# Mutating a nanobody against an OmpR/PhoB-type domain protein

The target, an OmpR/PhoB-type domain-containing protein from Enterobacterales: MENGLFGFIIDDDIQFDIANKRLTRISAVFPERSMIVGAVALNDVMVRFLKCLLTRVSKGEHTVSKETFLKEVWEDHNLVASSQQLWKTIRELKFKLTSIGLNQDFIINVGKVGYSLKIHTVTPLFYRLIS

The starting nanobody: QVQLVESGGGLVQAGGSLRLSCAASGFTGLILKMGWYRQAPGKEREFVAAIGVRSGRTYYADSVKGRFTISRDNAKNTVYLQMNSLKPEDTAVYYCAVLNLGRYNLTEFKNYWGQGTQVTVSS

Co-folded model of the target and the binder:
């Protein structure tokens, strides 16, 4: 049995749940009535995009290339990839991020190089191995 | 067992200082934030300060900015609240709070509260 990545925490208050395809914002402070400020559902392409981006950022990569996204999000899943599909996915994802209180610039286009996160702490979450 | 043990409360004259501490133990998930709330007699509990355990980002209520400082011991799950330039209005029971995420379920958020420590600021 192997460690399985099941999600990420961003800045102690955004959680990405890979299996359930959700982003959830937790309260920035300890509200008396509710812990969850907002949640959005993601489609499969958005999940793969975020997983690709957050995995590489958590390992110290500053910018993830466009070609890496086209390969990991589409081509590795036997789908035809295009720059237009990538752009559409990012636009729709940014809209969802805004709905839970993240800026449009959470994901930054770095010219012709690729995409990066604005300054954020990314923590991967793994299942514990059972030996 | 989950435990939150507050200490450092007491009686102090206006203008004085106190340092509160809260030791957290027994948590099996991921502690995301630690902080302090306070409740004065006859009033609602109010937020004072918090620190993000992973990010180190600090948050303060407007009424305490510049006077209170929250910090955390890297080697322990212990959070501190340094309270300077205390005012009679700061008189309250101060509660330690911990936001915890369950180990295997990203929807298991829980707030845990300490029993509180009294801070009294005299004129």

The site combined target strands, carrying Phe6, Ile9, Gln15 and Ile26, with loops bearing Asp12 and Phe30. The binder's CDR2 hydrogen-bonded to Asp12, while CDR1, CDR3 and the framework covered largely hydrophobic surface. Numbering runs sequentially along each chain, without an antibody scheme. Every structure and binding effect here was computed, not measured.

## Round 1: R103P

The binder's Arg103, in CDR3, lay against the target's similarly charged Arg128. For R103P, predicted affinity came out roughly flat. Proline kept no steady contact, so any relief from repulsion may have been offset by lost packing.

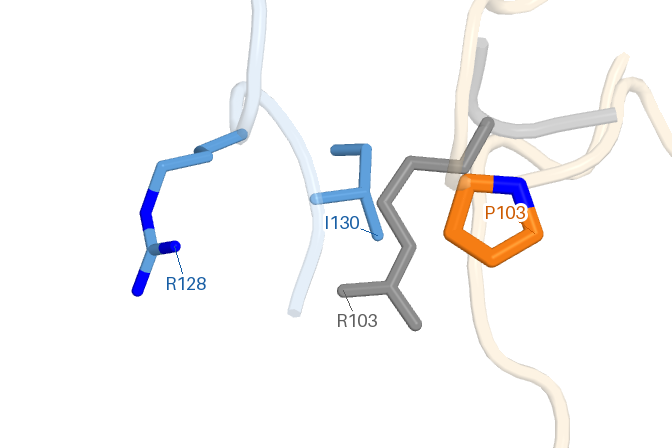
R103P near the target's Arg128 and Ile130, with the old side chain gray, the new one orange and target residues blue. These views use one predicted model apiece and draw its polar contacts as dashes; some don't hold up in repeat predictions, and the text doesn't count them.

## Round 2: Y104F/F109V

In CDR3, Tyr104 rested on the target's Tyr127 and Arg128, and Phe109 on Gln15, Ile26 and Met35. With Y104F/F109V in place, predicted binding stayed about level. Phe104 only grazed Tyr127, while Val109 kept Ile26 and added a backbone hydrogen bond to Ser34, perhaps compensating for its smaller size.

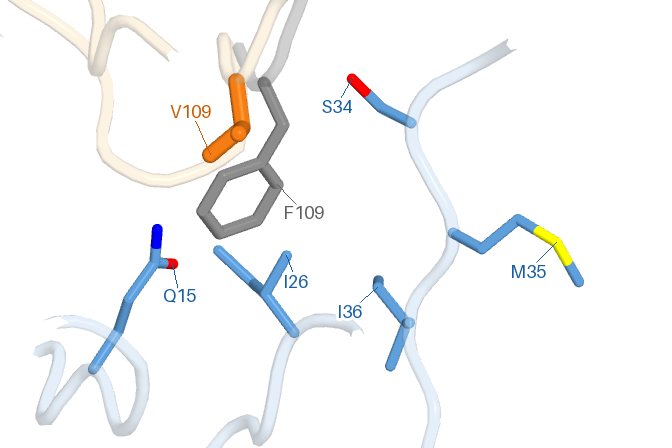
F109V beside the target's Gln15, Ile26, Ser34 and Met35.

## Round 3: N111T

CDR3's Asn111 brushed the target's Phe30, Pro31 and Met35. When the binder took on N111T, the result was little change in modelled binding. Threonine just reached Phe30, leaving the position peripheral.

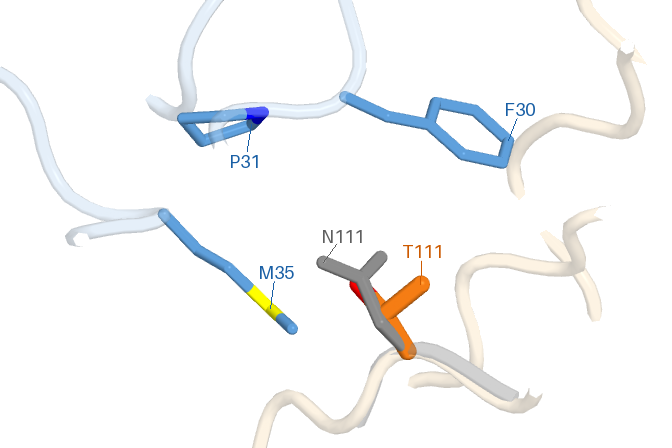
N111T near the target's Phe30, Pro31 and Met35.

## Round 4: R57I

Next came R57I, at a CDR2 arginine with no stable target contact. Predicted binding was enhanced, and this became the running best.

Ile57 packed against the target's Asp11 and His120. The binder's Lys33 left Ala28 and gained a salt bridge to Asp13, while its Arg54 reached Thr123. A compact hydrocarbon probably settled against this loop surface more readily than a long, flexible arginine.

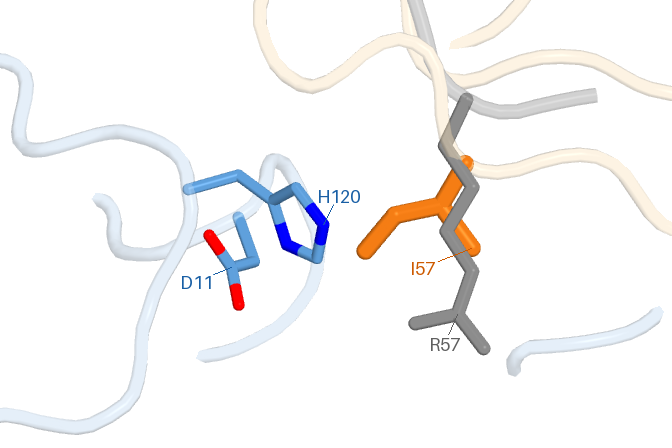
R57I beside the target's Asp11 and His120.

## Round 5: I57V

I57V shortened the side chain now touching the target's Asp11 and His120. Computed binding afterward was weaker. Valine held His120 but lost Asp11, and the binder's Lys33 lost its salt bridge. One carbon fewer apparently left too little reach.

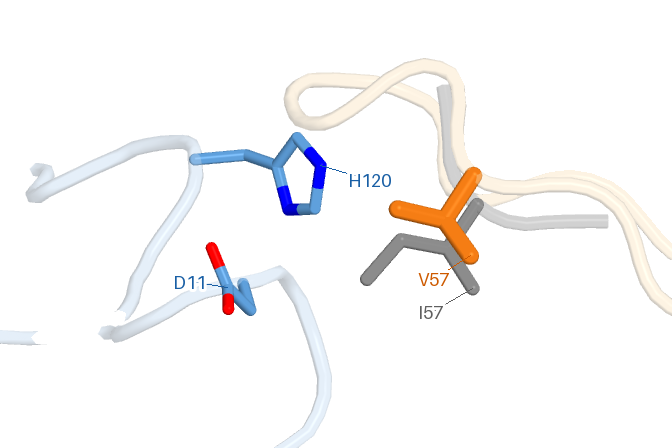
I57V with the target's Asp11 and His120.

## Round 6: N111L

N111L replaced the binder asparagine skimming the target's Phe30, Pro31, Glu32 and Met35. It tended to leave predicted binding alone. Leucine packed on Met35 and the binder's Arg54 formed a salt bridge with Asp12, but its Lys33, Tyr37 and Ala97 lost their packing against Phe30. Gains and losses plausibly cancelled.

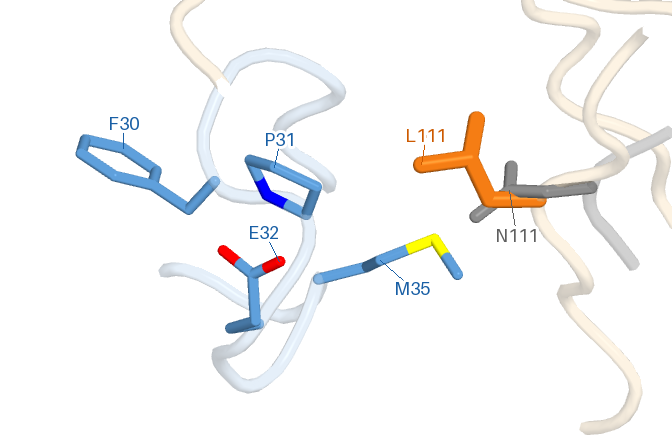
N111L near the target's Phe30, Pro31, Glu32 and Met35.

## Round 7: R54K/S55K

CDR2's Arg54 and Ser55 both hydrogen-bonded to the target's Asp12. Arg54 also touched Thr121 and Thr123, and Ser55 touched Asp11. For R54K/S55K, predicted affinity dropped sharply.

No reliable bound arrangement emerged. Lysines might seem suited to an acidic loop, but serine's short hydrogen bond may have mattered more than charge. Neither mutation was tested alone.

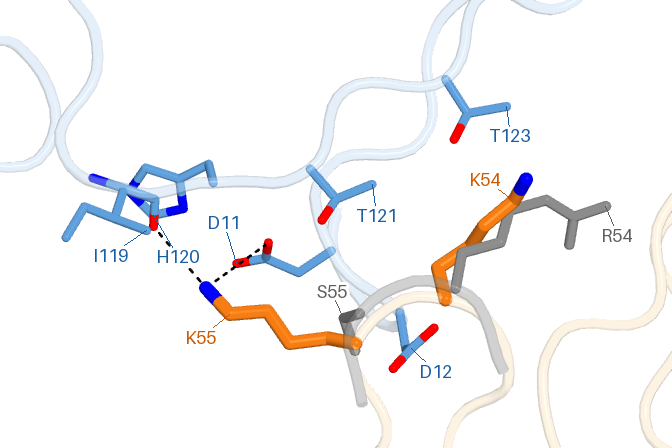
R54K/S55K near the target's Asp11, Asp12, Thr121 and Thr123.

## Round 8: Y104W

In the running best, Tyr104 only grazed the target's Tyr127 and Arg128. With Y104W in place, modelled binding held about steady. The larger ring lay against Arg128, a contact that seemed to add little.

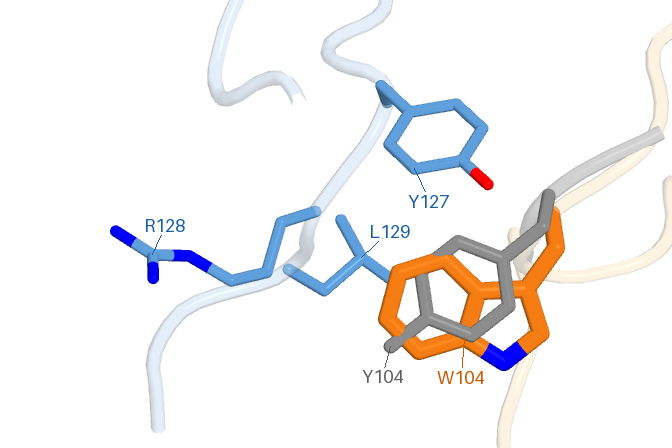
Y104W beside the target's Tyr127 and Arg128.

## Round 9: I57R/L106P

Ile57 touched the target's Asp11 and His120. CDR3's Leu106 covered Phe6, Gln15, Asp17 and Leu125, its backbone hydrogen-bonding to Gln15. Giving the binder I57R/L106P brought a predicted loss of binding.

Arg57 formed salt bridges with Asp11 and Asp13, while Lys33 lost its own. Pro106 kept Phe6, Leu125 and the backbone bond. Undoing the helpful R57I could explain the decline, though proline's share remained unknown.

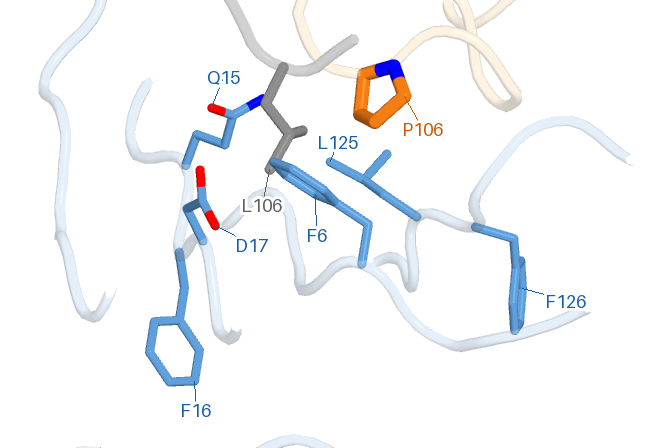
L106P among the target's Phe6, Gln15, Asp17 and Leu125.

## Round 10: R54H/R103F

R54H/R103F replaced two binder arginines: Arg54, which met the target's Asp12, Thr121 and Thr123, and Arg103, which now brushed Phe6. Predicted binding was essentially unaffected. His54 kept the backbone bond to Asp12 and added another hydrogen bond there, while Phe103 hardly reached Phe6. Neither arginine seemed essential.

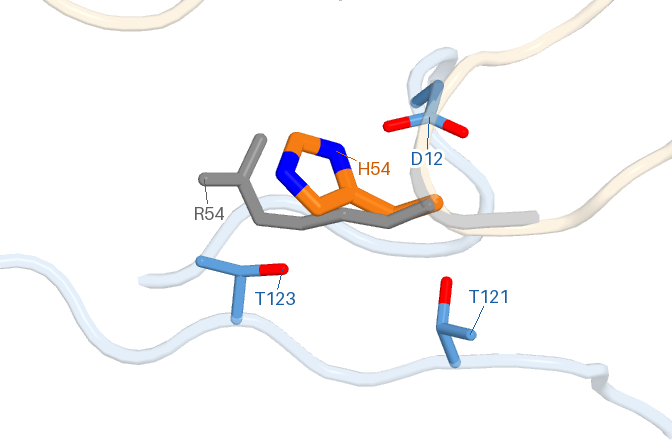
R54H beside the target's Asp12, Thr121 and Thr123.

## Round 11: I57P

I57P put proline where isoleucine met the target's Asp11 and His120. Computed binding afterward was far weaker, and the complex could not be modelled with confidence. Proline restricts the backbone and lacks an amide hydrogen, so it may have distorted CDR2.

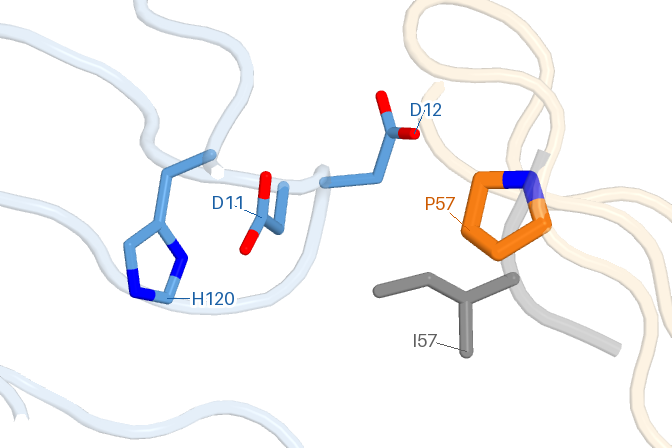
I57P near the target's Asp11, Asp12 and His120.

## Round 12: I57T

I57T offered the target's Asp11 and His120 a smaller, polar side chain with the same branch point. It greatly worsened predicted binding. Threonine held neither residue, and the binder lost the Lys33 salt bridge and Arg54's packing on Thr123. Since similarly shaped valine had retained His120, nonpolar character probably mattered alongside length.

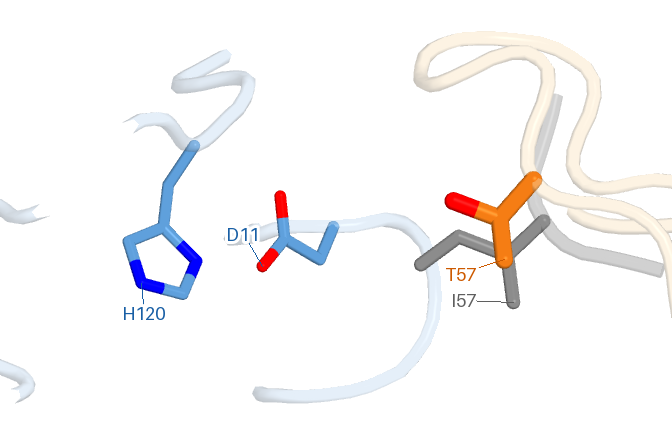
I57T with the target's Asp11 and His120.

## Round 13: L32V/G52H

CDR1's Leu32 rested on the target's Ile9, and CDR2's Gly52 lay just within reach of Asp12. For L32V/G52H, predicted affinity was down steeply, with no dependable placement of the binder. Histidine may have crowded the Asp12 loop, or valine fallen short of Ile9; the pair could not be separated.

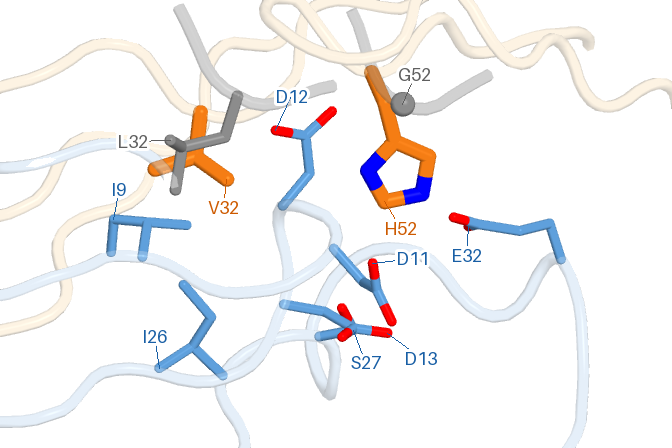
L32V/G52H near the target's Ile9 and Asp12.

## Round 14: I57H

I57H exchanged the isoleucine on the target's Asp11 and His120 for a polar ring. With it in place, modelled binding fell a long way. Histidine made no lasting contact, and Lys33's salt bridge vanished, although Arg54 gained a hydrogen bond to Thr123. Bulk alone apparently could not replace aliphatic packing.

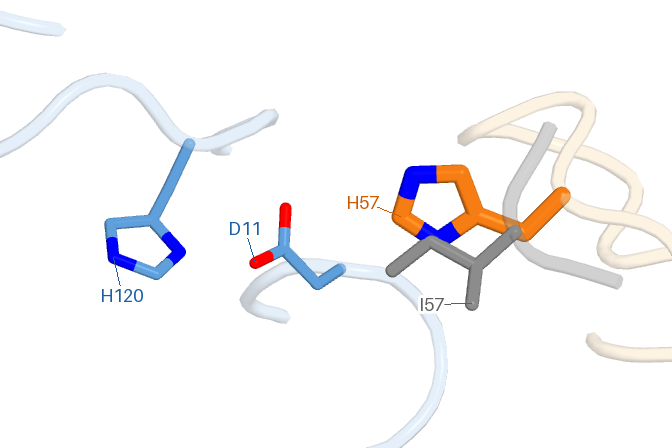
I57H near the target's Asp11 and His120.

## Round 15: L99V/L106N

In CDR3, Leu99 touched the target's Phe30, and Leu106 the patch of Phe6, Gln15, Asp17 and Leu125. Adopting L99V/L106N produced no clear change in predicted binding. Val99 met Met35 instead. Asn106 retained Phe6 and the backbone bond to Gln15, and its new hydrogen bond to Asp17 perhaps repaid the lost packing.

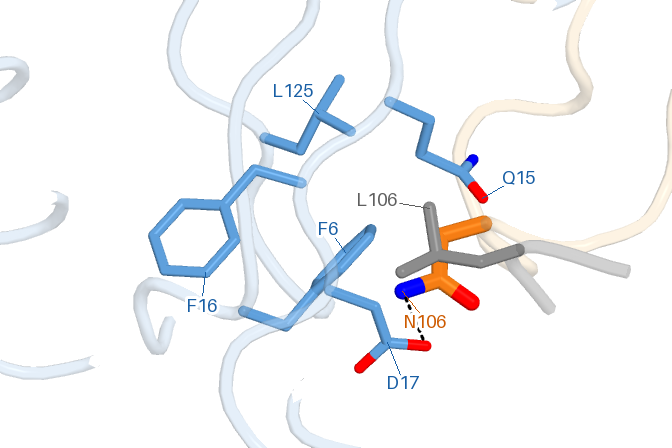
L106N among the target's Phe6, Gln15, Asp17 and Leu125.

## Round 16: K33L

K33L removed the CDR1 lysine that touched the target's Asp12 and Phe30, paired with Asp13 and hydrogen-bonded to Ser27's backbone. Computed binding was hardly affected.

Leucine packed on Ala28 and Phe30, and the binder's Arg54 gained a salt bridge to Asp12. The Asp13 bridge thus looked replaceable, so its loss alone probably did not explain the declines at position 57.

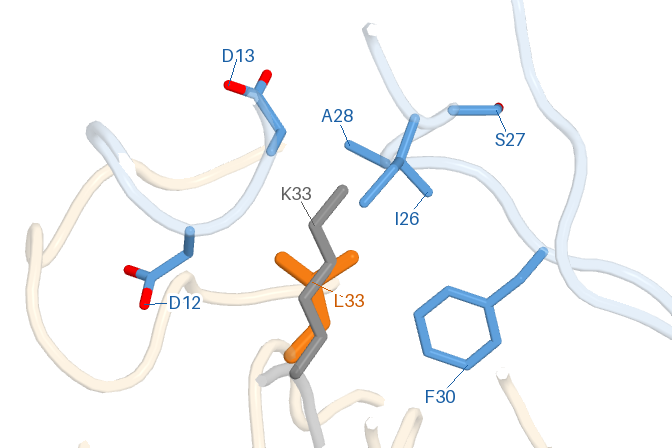
K33L near the target's Asp12, Asp13, Ser27, Ala28 and Phe30.

## Round 17: L32G

L32G deleted the binder side chain resting on the target's Ile9. Predicted binding afterward was weaker. Glycine merely brushed Asp12, and Arg54's new polar contacts with Asp12 and Thr123 did not make up the difference. Lost hydrophobic packing was a likely cause, perhaps with a looser CDR1.

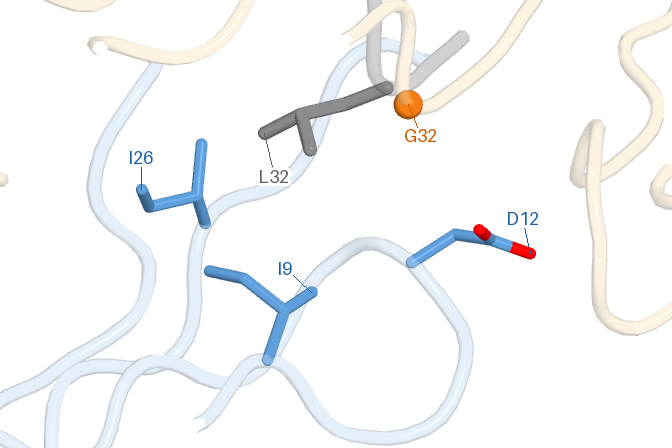
L32G near the target's Ile9, Asp12 and Ile26.

## Round 18: Y104E/F109Y

In CDR3, Tyr104 skimmed the target's Tyr127 and Arg128, while Phe109 lay on Ile26 and Met35. The pair Y104E/F109Y improved predicted binding and became the running best.

Tyr109 kept Ile26 and hydrogen-bonded to Gln15, whereas Glu104 found no steady partner. The binder's Leu101 gained Leu125 as Leu106 lost packing on Gln15, Asp17 and Leu125. Tyrosine's hydroxyl offered a plausible explanation, but neither mutation was isolated.

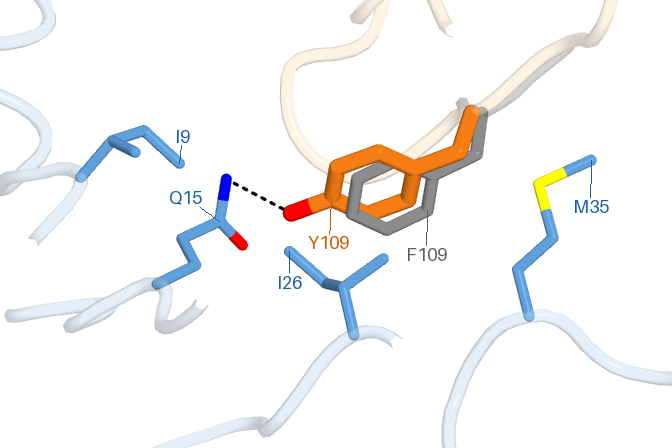
F109Y beside the target's Ile9, Gln15, Ile26 and Met35.

## The resulting design

The overall best carried R57I/Y104E/F109Y: QVQLVESGGGLVQAGGSLRLSCAASGFTGLILKMGWYRQAPGKEREFVAAIGVRSGITYYADSVKGRFTISRDNAKNTVYLQMNSLKPEDTAVYYCAVLNLGRENLTEYKNYWGQGTQVTVSS

It was predicted to bind far better than the starting nanobody, with moderate confidence in the modelled interface.

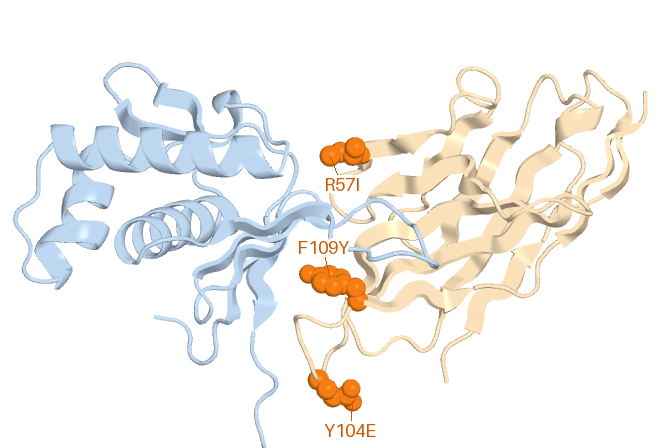
The final complex, with the target pale blue, the binder pale orange and the mutated side chains as orange spheres.

## What the predictions favored

The clearest preference was for isoleucine at binder position 57, spanning the target's Asp11 and His120. Shorter, polar and proline replacements all fared worse. Nearby, the predictions favored keeping CDR2's hydrogen bonds to Asp12, with Gly52 and Ser55 left small, although that evidence came from paired mutations.

Over the target's strands, the favored design placed Leu32 and Leu101 on Ile9, Leu106 on Phe6 with a backbone bond to Gln15, and Tyr109 where it could both cover Ile26 and hydrogen-bond to Gln15. Binder positions 33, 103, 104 and 111 tolerated varied side chains.

The models argued against stripping away Leu32 or placing lysines at both 54 and 55. Even beside the target's aspartates, they appeared to reward close fit more than added positive charge.